Designing an antibody Fv against a Paenibacillus DUF2642 protein

The target is a DUF2642 domain-containing protein from Paenibacillus, with this sequence: MSKNSSSGSRSSGNRSGGGNVQSILSQIGVGTPNIRIRTIGTEHTGVYLGITDGSAIINENGVPRYIKLSKITAVEVGV

Our starting Fv, numbered sequentially along each chain, is: VH: EVQLVQSGAEVKKPGASVKVSCKASGYTNKLAHFYWVRQAPGQGLEWIGEIILSNGKANFNEKFKSRATLTVDTSTSTAYLELSSLRSEDTAVYYCARHGKELYWGQGTLVTVSS VL: DIQMTQSPSSLSASVGDRVTITCKASQNIFEALAWFQQKPGKAPKGLIYSYDKLYSGVPSRFSGSGSGTDFTLTISSLQPEDFATYYCQQQFNAPKTFGQGTKVEIK

Structure prediction before any mutation:
Amino acid sequence: MSKNSSSGSRSSGNRSGGGNVQSILSQIGVGTPNIRIRTIGTEHTGVYLGITDGSAIINENGVPRYIKLSKITAVEVGV
Amino acid sequence: EVQLVQSGAEVKKPGASVKVSCKASGYTNKLAHFYWVRQAPGQGLEWIGEIILSNGKANFNEKFKSRATLTVDTSTSTAYLELSSLRSEDTAVYYCARHGKELYWGQGTLVTVSS
Amino acid sequence: DIQMTQSPSSLSASVGDRVTITCKASQNIFEALAWFQQKPGKAPKGLIYSYDKLYSGVPSRFSGSGSGTDFTLTISSLQPEDFATYYCQQQFNAPKTFGQGTKVEIK
């Protein structure tokens, strides 16, 4: 039997990069302006509205942008 | 734990300026921002503006934009609100708040404007 | 500016009661609503952000619901320390306006 995901919560050594982005975003208060979130090929700048269901939310000129945490390559503060 | 300590109460005449300080102490991070709220006697809360700690960029309620200045000193984690051309209607308790992972409030600063 | 209207303006309730307070935005603010508690002579205290998420240390009897323009703060079992005025705030666009407040009085 594979020792896969049935015991997978205890799998060793998986260093997925998503945790770093979430850690940074958790330090930004909801409502913070001048936040830029970059993905490959695009970026969104505006008011940070928090994280819901694995996506960060930016109010960009009145339009909420939902950006999957796994797609984020950079978070910029004070832009 | 973060604590916000504001400067003491002020009594001013119409036309004067006031500068309220808000010092954050304890563990702080540079990703947080400050915002300012006031409350006139017997009234609700009114948002004045906000400032990002890391670079000093500010946004204002347009009502205050011509008279308000927000600044930060990142070395001391202190935010400042300066309000000029004071009127009796500016009599209020002024609160600072620091928003990051958590939200912390200062104790408030009473500014009284009377002739 | 986005106007925030709270209802009711005041209420009286007994310890143990379920209390609901509503907040209506003049335009869609999606999930960007916060709730605050303020006791006389004290600074406001954050209860809820992002319409339904509790700040650290806030008792679980407080909950938020709604979306878009209509939001509700619920206190499932009112306690003596919950006597206060409650405010909603939209955090979608500057100026980040507050509702006019709801005073909760305990009999």

Every structure here is a computed model, and every binding outcome is a prediction rather than a measurement.

We begin in the heavy chain, with arginine in place of Asn29, phenylalanine in place of Leu31 and glutamine in place of His99. Together, these changes are predicted to be neutral for binding. Arg29 gains a hydrogen bond to target Gln27, but Phe31 no longer packs there, and Gln99 loses the bond to target Val30's backbone. Gains and losses may cancel, and we keep the starting sequence as our working design.

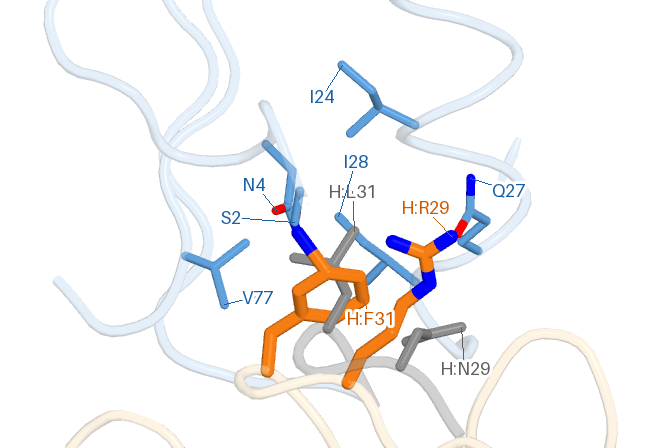
Heavy Leu31 to phenylalanine and Asn29 to arginine near target Gln27, Ile28 and Val77, with old side chains gray, new ones orange and target residues blue. Throughout, dashed lines are the polar contacts of just the one model drawn; some don't hold up in repeat predictions, and the text doesn't count them.

Now put phenylalanine in place of light Gln91, in CDR-L3. Against the working design, it likely wins on binding by a large margin. The glutamine only grazes target Val30, Gly31 and Leu49, whereas the ring packs against all three. A flat, nonpolar side chain presumably covers this hydrophobic patch better than an amide can. We carry Phe91 forward.

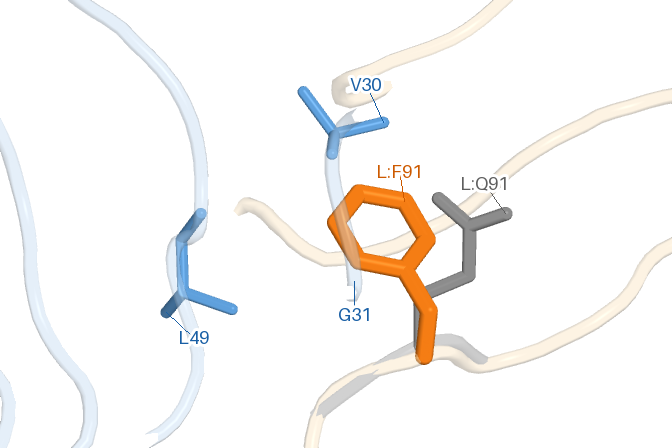
Light Gln91 to phenylalanine, with target Val30, Gly31 and Leu49.

What about isoleucine in place of light Phe91? The model says it weakens the interface. Isoleucine keeps target Val30 and Gly31 but loses Leu49, and new packing there by light Ala32 apparently cannot compensate. Being hydrophobic seems insufficient without the reach of a ring, so Phe91 stays.

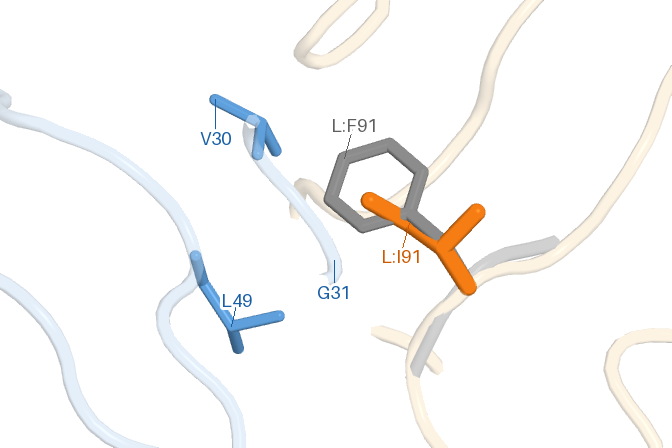
Light Phe91 to isoleucine, with target Val30, Gly31 and Leu49.

Should the binder carry glutamine in place of light Glu31, its predicted affinity holds steady. Both side chains hydrogen-bond to target Thr52, and glutamine adds packing against Ile57. The negative charge therefore looks dispensable in this part of CDR-L1, but with no clear gain we leave the change aside.

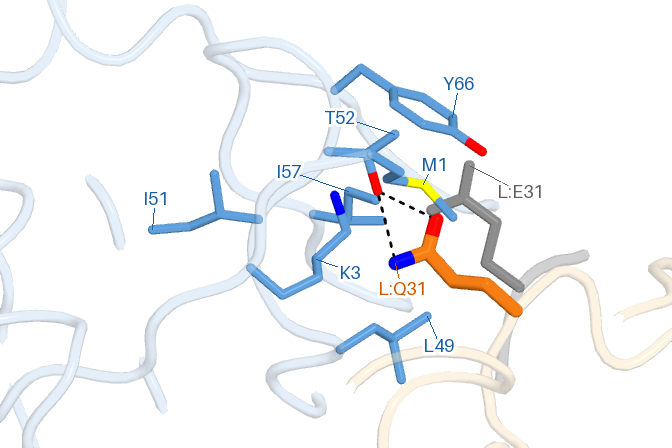
Light Glu31 to glutamine, with target residues including Thr52, Ile57 and Tyr66.

As for isoleucine in place of heavy Lys101, in CDR-H3, this variant is predicted to bind more loosely. Lysine brushes target Ser26 and Gln27, while isoleucine packs against Gln27. The closer contact does not explain the loss, though these polar residues may favor a flexible, charged neighbor. We keep lysine.

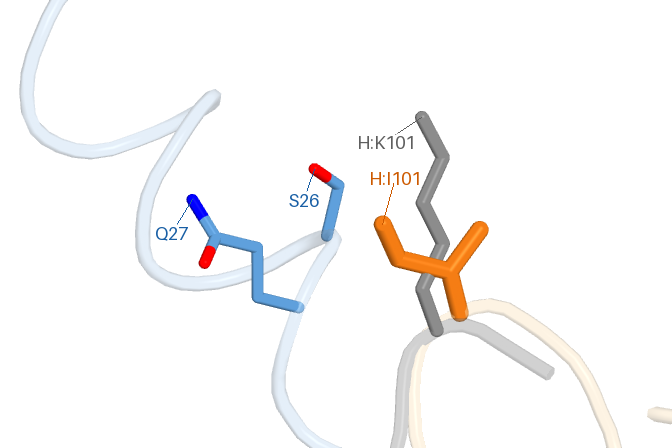
Heavy Lys101 to isoleucine, with target Ser26 and Gln27.

With tyrosine in place of heavy His99, also in CDR-H3, computed affinity decreases. Histidine packs against target Gly29 and Val30 and hydrogen-bonds to the Val30 backbone. Tyrosine retains only the Gly29 contact. Glutamine gave up the same contacts in a variant that tied, so tyrosine's bulk may add to the cost, or glutamine's companion changes may have masked it. His99 stays.

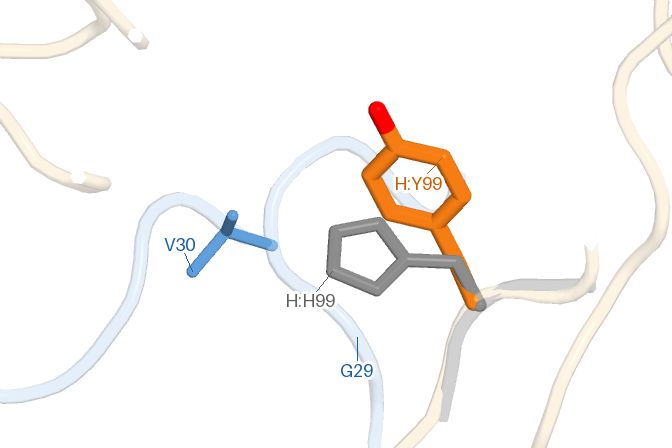
Heavy His99 to tyrosine, with target Gly29 and Val30.

Moving to CDR-H1, alanine in place of heavy His33 is predicted to hurt binding. Histidine both packs against target Thr32 and hydrogen-bonds to it, while alanine's methyl group hardly reaches it. This single change suggests that the histidine side chain makes a real contribution, and we retain it.

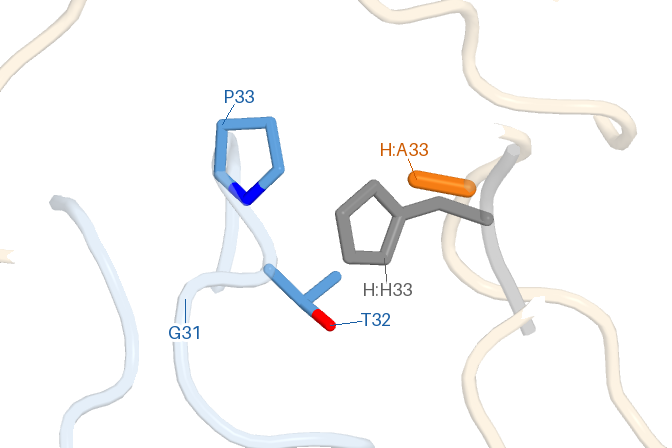
Heavy His33 to alanine, with target Gly31, Thr32 and Pro33.

Next comes isoleucine in place of heavy Gly100, which likely loses to the working design on binding. Glycine lies loosely beside target Gln27 through Gly29. With isoleucine, a backbone-to-backbone hydrogen bond forms to Gly29, and heavy His33 and Lys101 gain packing. Those contacts do not account for the result. Perhaps a bulky, branched residue strains CDR-H3, and we stay with glycine.

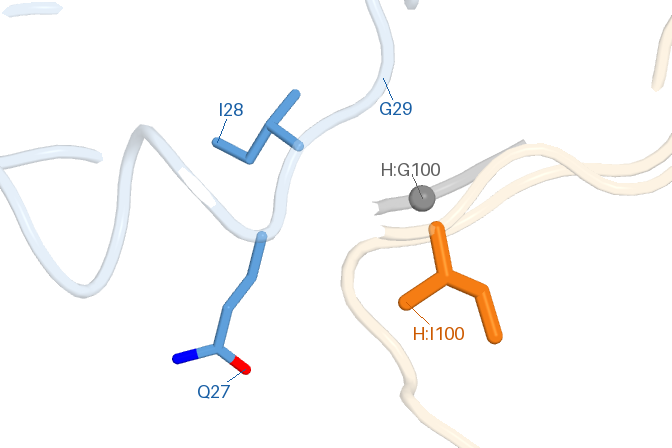
Heavy Gly100 to isoleucine, with target Gln27, Ile28 and Gly29.

For tyrosine in place of light Phe92, the model predicts a weaker interface. Phenylalanine packs against target Leu49, Asn59 and Gly62, and its backbone hydrogen-bonds to Asn59. Tyrosine keeps all that and adds bonds to Asn59 and the Gly62 backbone. So why the loss? The contacts cannot tell us, though a hydroxyl can pay more to shed water than it regains in bonding. Phe92 remains.

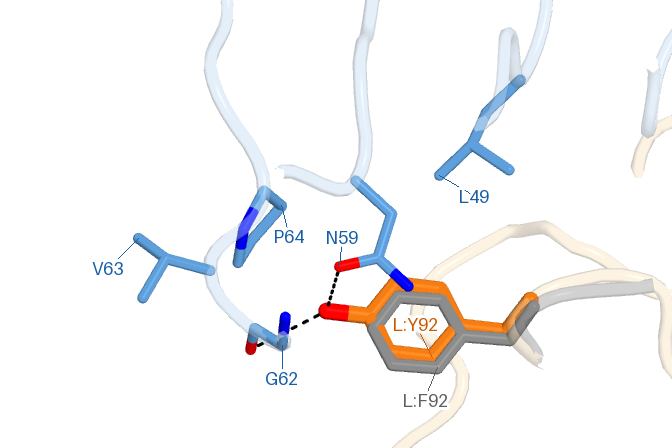
Light Phe92 to tyrosine, with target Leu49, Asn59, Gly62 and Pro64.

If we put leucine in place of heavy Ile52, in CDR-H2, predicted affinity rises. Both pack against target Pro33 and Asn34, but leucine drops the Gly78 contact, and heavy Lys57 loses its bond to the backbone of target Val79. Again the contacts offer no explanation. Leucine branches farther from the backbone, which may allow an easier fit. It joins the working design.

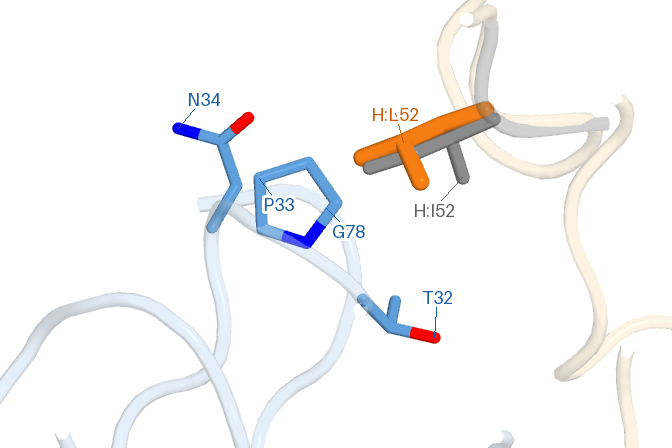
Heavy Ile52 to leucine, with the old binder laid onto the new pose, near target Thr32, Pro33, Asn34 and Gly78.

Consider glutamine in place of heavy His33, with phenylalanine in place of light Lys53 and serine in place of light Phe92. This variant is expected to bind far more loosely. Gln33 loses its hold on target Thr32, and Phe53 merely skims Ile51. Ser92 hydrogen-bonds to target Asn59 but gives up all the ring's packing, and light Asn93 loses its own bond there. Positions 33 and 92 are plausible culprits, though we cannot divide the blame. We take none of these changes.

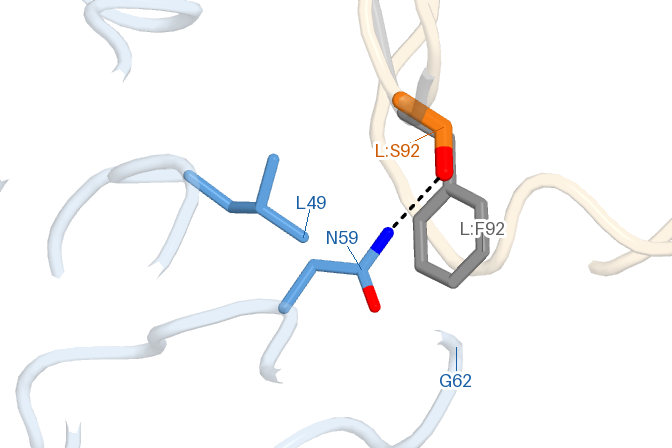
Light Phe92 to serine, with target Leu49, Asn59 and Gly62.

Now take arginine in place of heavy Ser54, asparagine in place of heavy His99 and asparagine in place of light Glu31. As a result, modeled affinity increases. Arg54 packs against target Val77, which serine scarcely reaches. Asn99 packs less than histidine but preserves the Gly29 contact and the bond to Val30's backbone. Light Asn31 bonds to the backbone of target Leu49, whereas glutamate, in this pose, bonds to Tyr66. Light Asn93 loses its bond to target Asn59. Short amides may suit these exposed backbone groups, but the credit is shared, and all three changes go forward.

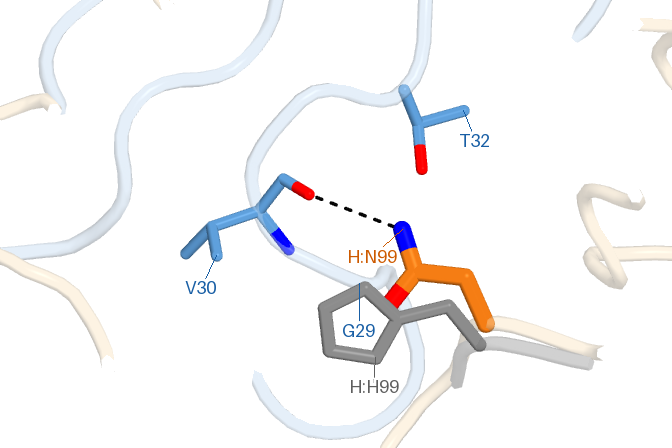
Heavy His99 to asparagine, with target Gly29, Val30 and Thr32.

Threonine in place of light Asn93 is predicted to make no real difference to binding. Either residue makes only glancing contact with target Asn59, so there seems little to gain or lose. We keep asparagine.

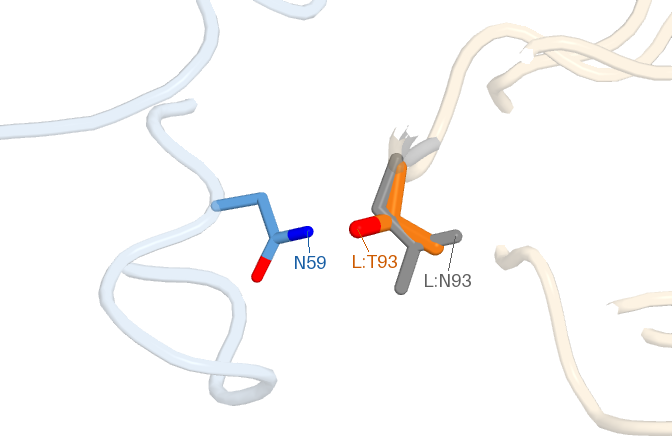
Light Asn93 to threonine, with target Asn59.

Combine threonine in place of light Asn93 with arginine in place of heavy Lys57 and asparagine in place of light Asp52, and the variant likely ties with the working design. Arg57 bonds to the backbone of target Val79, and light Lys53 to that of Ile51. Light position 52 has no steady target contact either way, and Thr93 stays marginal. The new bonds may be too exposed to water to matter, and we pass on the set.

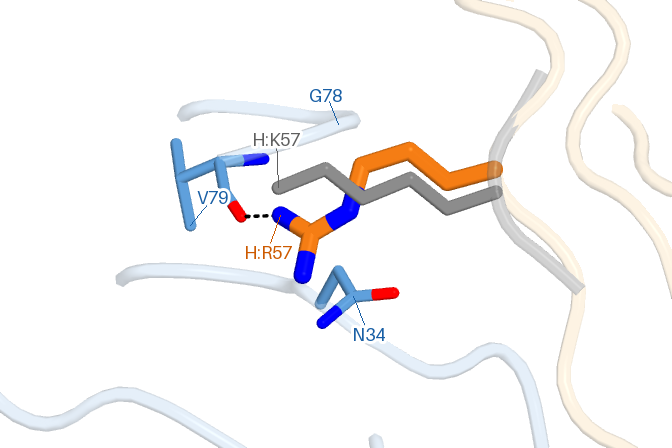
Heavy Lys57 to arginine, with target Asn34, Gly78 and Val79.

Back in the heavy chain, we try glycine in place of Leu31, glutamine in place of His33 and isoleucine in place of Glu50. The model says these greatly weaken the interface. Gly31 gives up packing against target Val77, and heavy Asn55 loses Gly78. Gln33 bonds to target Thr32 but no longer packs on Pro33, while Ile50 keeps glutamate's contact with that proline. Lost packing may outweigh the several new contacts, though no single change is isolated. The working design stands.

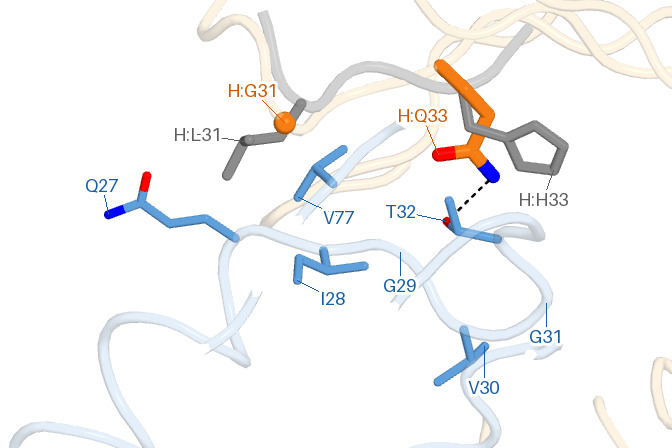
Heavy His33 to glutamine and Leu31 to glycine, with target Gln27 through Thr32 and Val77.

Should we put arginine in place of light Lys53, in CDR-L2, affinity is expected to stay level. Both are long and positively charged, and both only skim the target near Ile51. Heavy Leu31 picks up packing against target Gln27, to no evident benefit, so lysine stays.

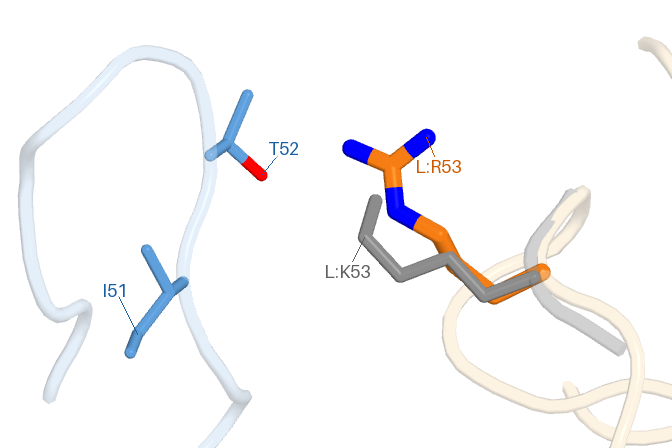
Light Lys53 to arginine, with target Ile51 and Thr52.

With threonine in place of heavy Asn29, serine in place of heavy Gly100 and tyrosine in place of light Phe91, the variant is predicted to bind about as tightly as the working design. Thr29 loses a hydrogen bond to target Gln27, while Ser100 gains a backbone bond to Gly29. Light Asn93 regains its bond to target Asn59, and light Ser50 loses one to Leu49. Tyr91 covers target Val30, Gly31 and Leu49 just as phenylalanine does, consistent with the ring being what matters. We adopt none of them.

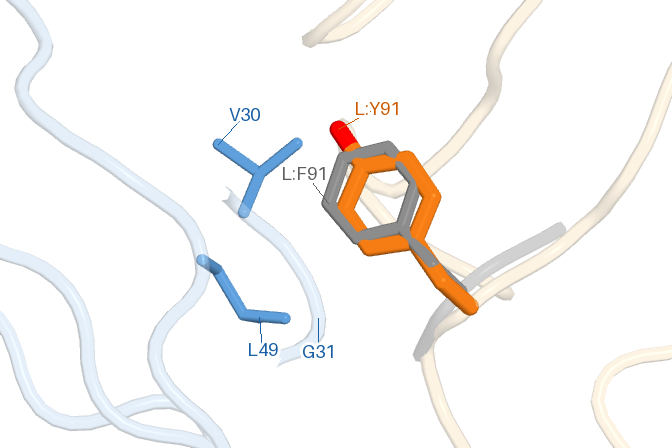
Light Phe91 to tyrosine, with target Val30, Gly31 and Leu49.

Our best design therefore carries heavy Leu52, Arg54 and Asn99, with light Asn31 and Phe91. Its modeled interface is confident, and it is predicted to bind far better than the start: VH: EVQLVQSGAEVKKPGASVKVSCKASGYTNKLAHFYWVRQAPGQGLEWIGEILLRNGKANFNEKFKSRATLTVDTSTSTAYLELSSLRSEDTAVYYCARNGKELYWGQGTLVTVSS VL: DIQMTQSPSSLSASVGDRVTITCKASQNIFNALAWFQQKPGKAPKGLIYSYDKLYSGVPSRFSGSGSGTDFTLTISSLQPEDFATYYCQQFFNAPKTFGQGTKVEIK

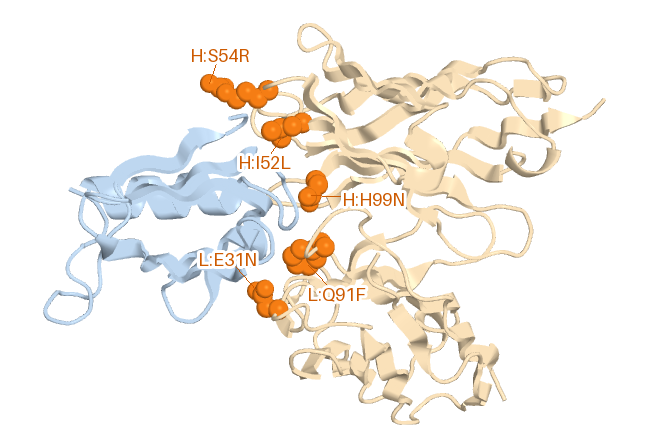
The final complex, with the target pale blue, the binder pale orange and side chains that differ from the start as orange spheres.

So what does this target want? Above all, the predictions favor an aromatic ring at light 91, spanning target Val30, Gly31 and Leu49, with phenylalanine at light 92 continuing the packing toward Asn59 and Gly62. In the heavy chain, they favor histidine at 33 against target Thr32 and Pro33, and leucine at 52, which in the final model joins Leu31 and Arg54 around target Val77. Exposed target backbone appears to suit compact polar partners, with heavy Asn99 at Val30 and light Asn31 at Leu49, although those two were only tested together with Arg54.

The predictions argue against isoleucine at light 91 or heavy 100 and 101, tyrosine at heavy 99 or light 92, and alanine at heavy 33. Both variants with glutamine at heavy 33 also fare very poorly, albeit alongside other changes. Conservative changes at light 53 and 93 make little difference. Throughout, well-fitted packing seems a better guide to predicted binding than extra hydrogen bonds.